Antibody Fv variants against a bacterial flavodoxin

A histidine, able both to stack and to hydrogen bond, stands out among the tyrosines and aspartates of a patch of surface loops on the target, a bacterial flavodoxin. The binder is an antibody Fv, with residues numbered sequentially along each chain shown. All structures and binding outcomes here come from a structure prediction model, and none is measured in an assay.

Target sequence: MKIGLFYGTTSAATEEVANLIQENLESCEVELFDIYKEPLEKISEFENIIIGCPTWDIGLLQEDWRSKFDELDSIDFSNKKVAYFGCGDQHVYSGTFLDALGTLEEKITAKGGSTIGLWPVDGYSFDYSKAQKDDKFVGLGIDNDNEPELTEERVEAWCKQIESEFA

Starting heavy and light chains: VH: QVQLVQSGAEVKKPGASVKVSCKASGYTFTDYLMHWVRQAPGQGLEWMGYIMPEDGRTKYAQNFQDRVTMTRDTSISTAYMELSRLRSDDTAVYYCARQEVEGVLTYIGYWGQGTTVTVSS VL: DIVMSQSPSSLSASVGDRVTITCKSSQSLFVGGLGLHKVAWYQQKPGKSPKLLIYWTNLLESGVPDRFSGSGSGTDFTLTISSLQPEDFATYYCQQFYLGRTFGQGTKLEIK

Each design is compared with the parent sequence, the best one so far. At first this is the starting Fv, which the model cannot place on the target with confidence.

Design 1 makes heavy R57->Y in CDR-H2 and ranks worse than the parent sequence. A flexible, positively charged side chain becomes a neutral ring. Neither version has a reliable pose, so contacts cannot explain the drop.

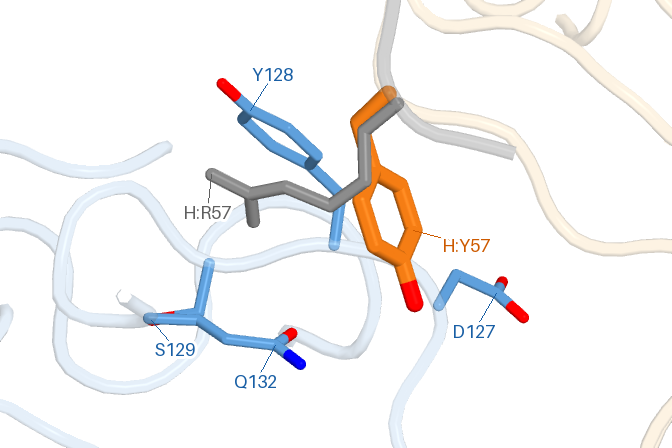
Heavy R57->Y with the old side chain in gray, the new one in orange, and target D127, Y128, S129 and Q132 in blue. Throughout, dashed lines are the polar contacts of just the one model drawn; the text goes by what most predictions agree on, which may be fewer bonds.

Design 2 carries heavy D55->F, also in CDR-H2, and its predicted affinity is lower. The mutation trades a small carboxylate for a bulky ring with no hydrogen bonding group, and the placement of the Fv stays uncertain.

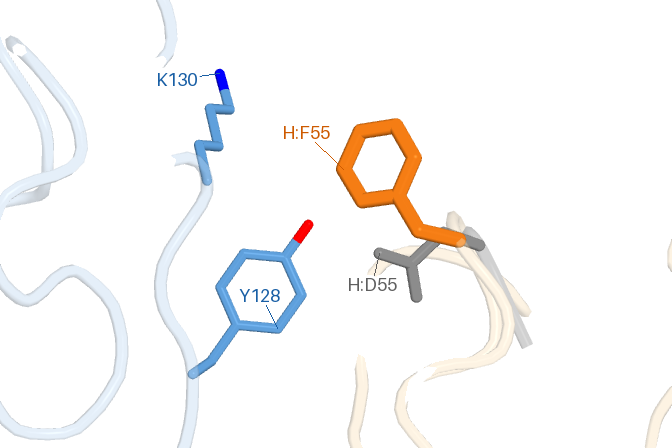
Heavy D55->F with target Y128 and K130.

Design 3, light Y98->T in CDR-L3, is predicted to impair binding. Threonine keeps a hydroxyl but lacks the ring and reach of tyrosine. No trustworthy pose shows which difference matters.

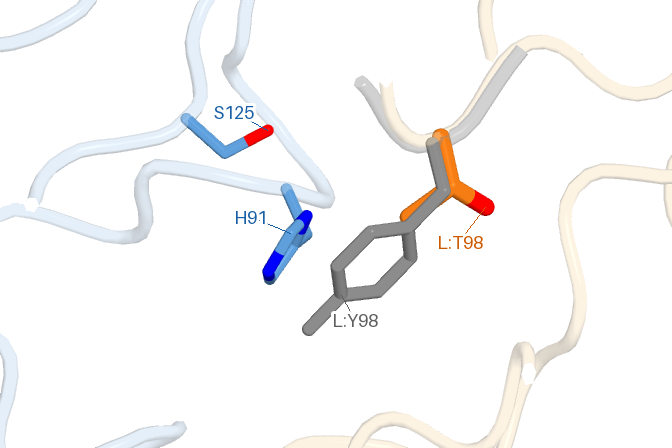
Light Y98->T with target H91 and S125.

Design 4 introduces heavy D55->T and ranks lower. This CDR-H2 side chain stays small and polar while losing its charge. The complex is still too uncertain to assign it a partner on the target.

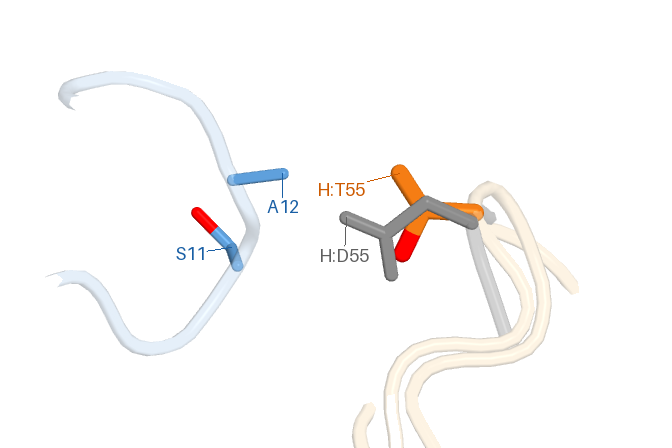
Heavy D55->T with target S11 and A12, the old binder laid onto the new pose.

Design 5, light V31->L in CDR-L1, is expected to reduce affinity. Leucine is also hydrophobic, but one carbon larger and branched farther from the backbone. Without a settled pose, the cause stays open.

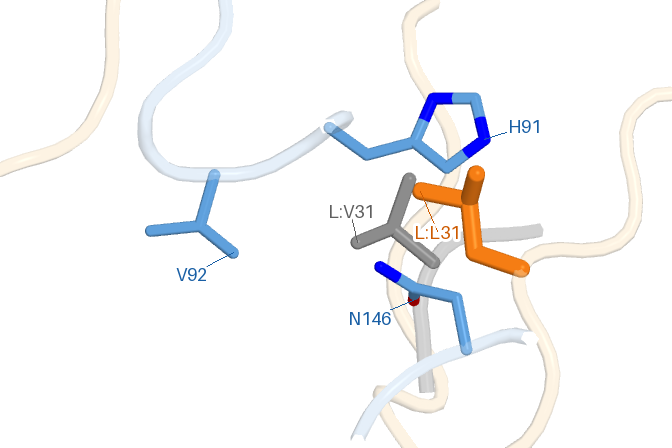
Light V31->L with target H91, V92 and N146.

Design 6 reverses a CDR-H2 charge with heavy R57->D and ranks worse. Like tyrosine at this position, the short acid leaves the Fv without a dependable placement.

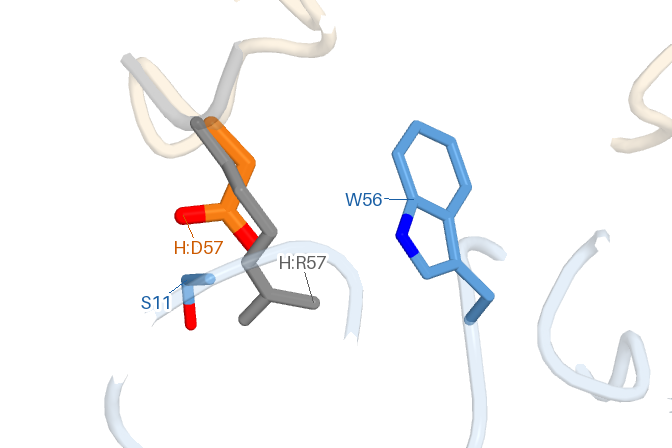
Heavy R57->D with target S11 and W56, the old binder laid onto the new pose.

Design 7 has light R101->Y in CDR-L3, and predicted affinity is lower. A positive charge gives way to an aromatic ring, with no reliable contacts to compare. The starting Fv remains the parent sequence.

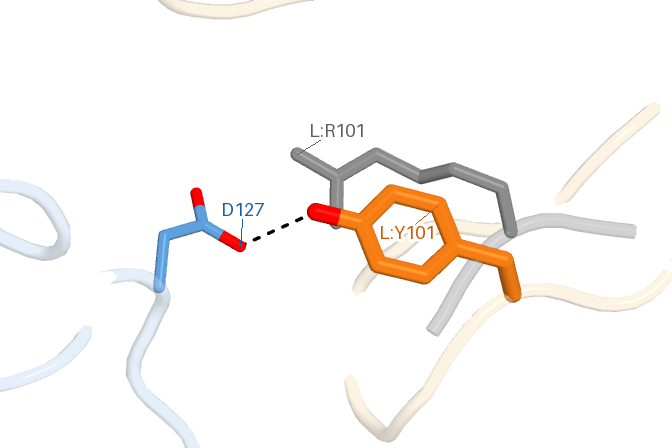
Light R101->Y with target D127.

Design 8 makes heavy E102->I in CDR-H3 and ranks far better. The Fv now takes a defined pose, yet heavy I102 has no consistent contact with the target, so direct packing does not explain the gain. Removing a negative charge may ease the approach to this acidic protein, or isoleucine may favor a more suitable loop shape. This design becomes the parent sequence.

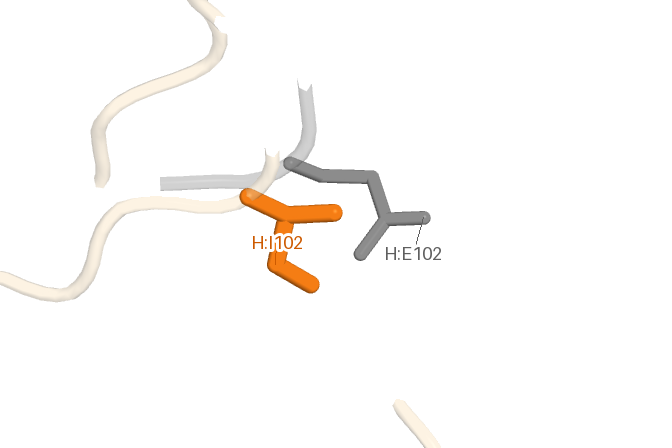
Heavy E102->I, with no target residue close enough to be drawn.

Design 9 adds light K38->L in CDR-L1 and is predicted to impair binding severely. In the parent sequence, the lysine lies against target H91 and hydrogen bonds to both its backbone and its side chain. Leucine offers a hydrophobic surface but can form neither bond, and the model no longer places the Fv confidently. The amine probably helps fix the light chain on this target loop.

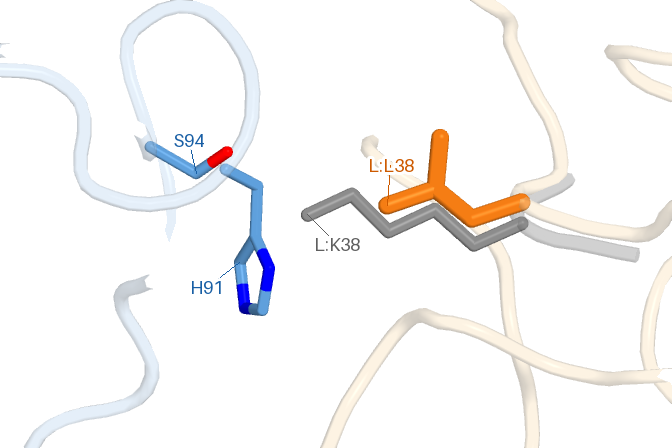
Light K38->L with target H91 and S94, the variant laid onto the earlier design's pose.

Design 10 repeats heavy D55->T, now alongside heavy I102, and ranks far lower. The aspartate rests against target Y128 and hydrogen bonds to it, whereas with threonine the pose becomes uncertain. A carboxylate is a good acceptor for a tyrosine hydroxyl, and a neutral, branched side chain may not reproduce that bond. A preference for the acid would also fit the threonine and phenylalanine results in the starting Fv.

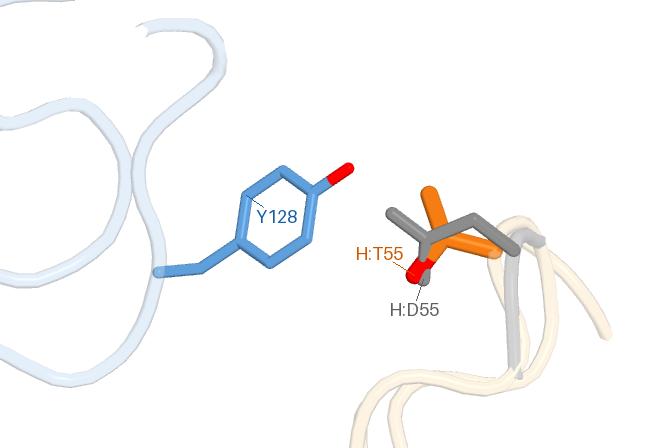
Heavy D55->T with target Y128, the variant laid onto the earlier design's pose.

Design 11, light R101->Q, is expected to reduce affinity sharply. This CDR-L3 arginine forms a salt bridge with target D127. Glutamine is polar but shorter and uncharged, and the variant has no reliable pose. Since neutral tyrosine also ranks worse here in design 7, the positive charge is likely what counts.

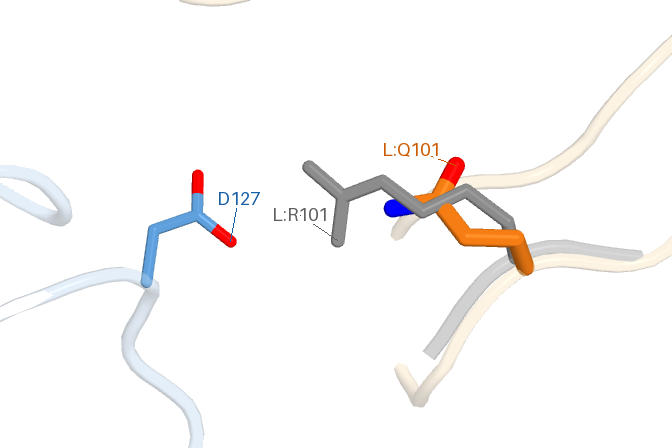
Light R101->Q with target D127, the variant laid onto the earlier design's pose.

Design 12 carries heavy M52->V in CDR-H2, and predicted affinity is much lower. Methionine lies against target Y128, where its flexible, sulfur-bearing chain suits an aromatic ring. With valine, confidence in the pose is lost. Hydrophobic character alone seems insufficient, perhaps because valine is too short to reach the tyrosine.

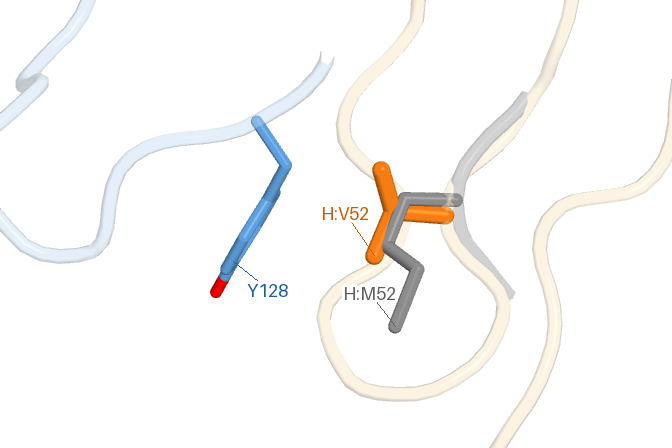
Heavy M52->V with target Y128.

Design 13 introduces heavy R57->L and is predicted to improve binding. The arginine packs against target Y128 and Q132 and hydrogen bonds to the backbone of target S129 and Q132. Leucine keeps the packing and gives up those bonds, while elsewhere heavy L33 loses its contact with target D127.

Lost contacts alone do not explain a gain. Leucine may supply the useful packing without the cost of ordering and partly burying a long charged side chain. Tyrosine may be too bulky and aspartate too polar for that role, though both are tried only in the starting Fv. The parent sequence now carries heavy L57 and I102.

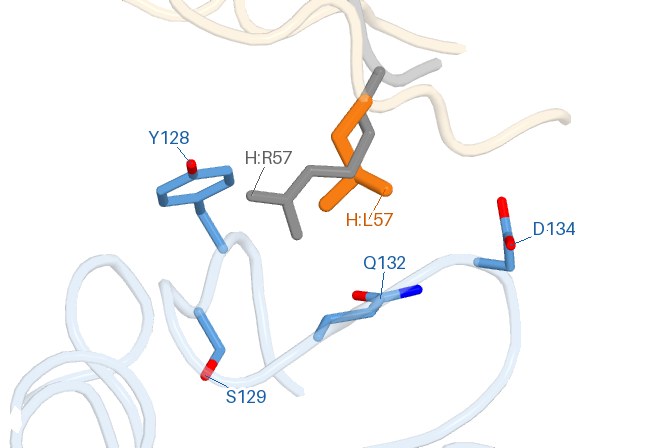
Heavy R57->L with target Y128, S129, Q132 and D134.

Design 14 makes light G32->P in CDR-L1 and ranks higher. Glycine has no lasting contact with the target, and proline only grazes target D145 and N146. So faint a contact may matter less than proline's restricted backbone, which could steady the loop that also bears light K38. The mutation joins the two heavy chain changes in the parent sequence.

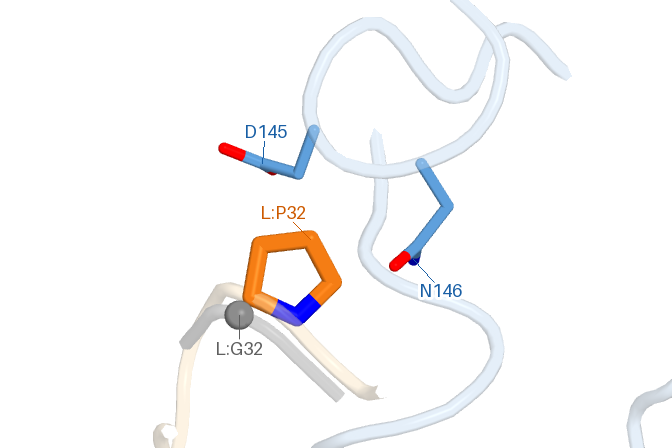
Light G32->P with target D145 and N146.

Design 15, light Y98->P in CDR-L3, ranks far worse. The tyrosine both packs against target H91 and hydrogen bonds to it. Proline has neither the aromatic ring nor the hydroxyl, and it may also bend the loop. The model cannot settle on a pose for this variant.

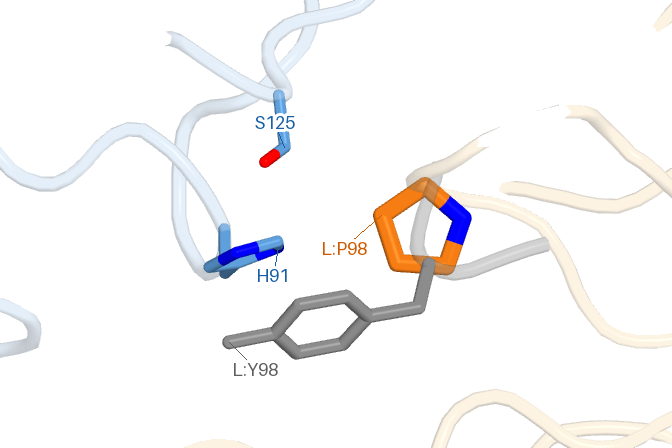
Light Y98->P with target H91 and S125, the variant laid onto the earlier design's pose.

Design 16 has light Y98->N, and predicted affinity is far lower. Asparagine can hydrogen bond and does not constrain the backbone as proline does, yet the pose that holds tyrosine against target H91 gives way to an uncertain one. Together with threonine and proline, this suggests that the position needs a ring for packing and a polar group held well out from the backbone. No variant separates those two features.

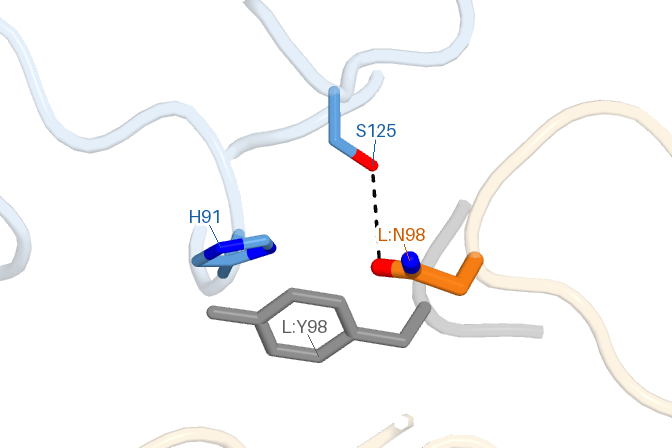
Light Y98->N with target H91 and S125.

The best overall is design 14, which carries heavy E102->I, heavy R57->L and light G32->P. It ranks far better than the starting Fv, and its predicted interface is moderately confident.

Final heavy and light chains: VH: QVQLVQSGAEVKKPGASVKVSCKASGYTFTDYLMHWVRQAPGQGLEWMGYIMPEDGLTKYAQNFQDRVTMTRDTSISTAYMELSRLRSDDTAVYYCARQEVIGVLTYIGYWGQGTTVTVSS VL: DIVMSQSPSSLSASVGDRVTITCKSSQSLFVPGLGLHKVAWYQQKPGKSPKLLIYWTNLLESGVPDRFSGSGSGTDFTLTISSLQPEDFATYYCQQFYLGRTFGQGTKLEIK

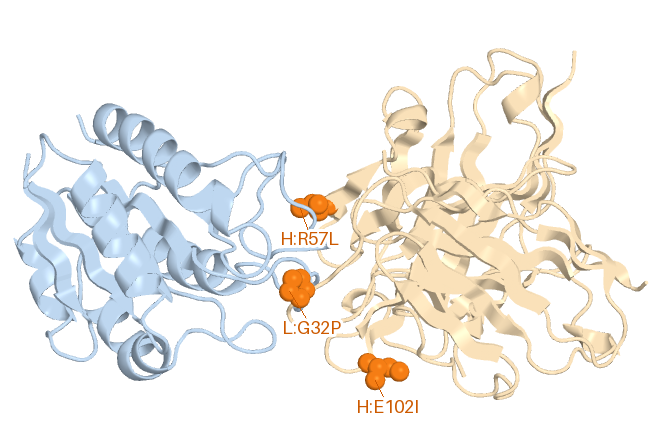
The whole final complex, with the target in pale blue, the binder in pale orange and the side chains that differ from the start as orange spheres.

The predictions favor a binder that holds target H91, D127 and Y128 with closely matched side chains. At target H91 they favor light K38 and Y98, each combining packing with hydrogen bonding, with light V31 packed alongside. At target D127 they favor the positive charge of light R101, accompanied by hydrogen bonds from heavy Q99 to the side chain and from heavy Y50 to the backbone. At target Y128 they favor an acidic acceptor in heavy D55, a long hydrophobic chain in heavy M52 and an aliphatic one in heavy L57, which also meets target Q132.

Hydrophobic contacts complete the modelled interface, although no design tests them: heavy V104 on target V92 and Y93, light L34 on target V92, and light L99 on target S125. Positions with little or no direct contact matter too, with isoleucine strongly favored over glutamate at heavy 102 and proline favored over glycine at light 32. The predictions argue against removing the charged side chains of light K38, light R101 or heavy D55, shortening heavy M52, or trading light Y98 for a small residue.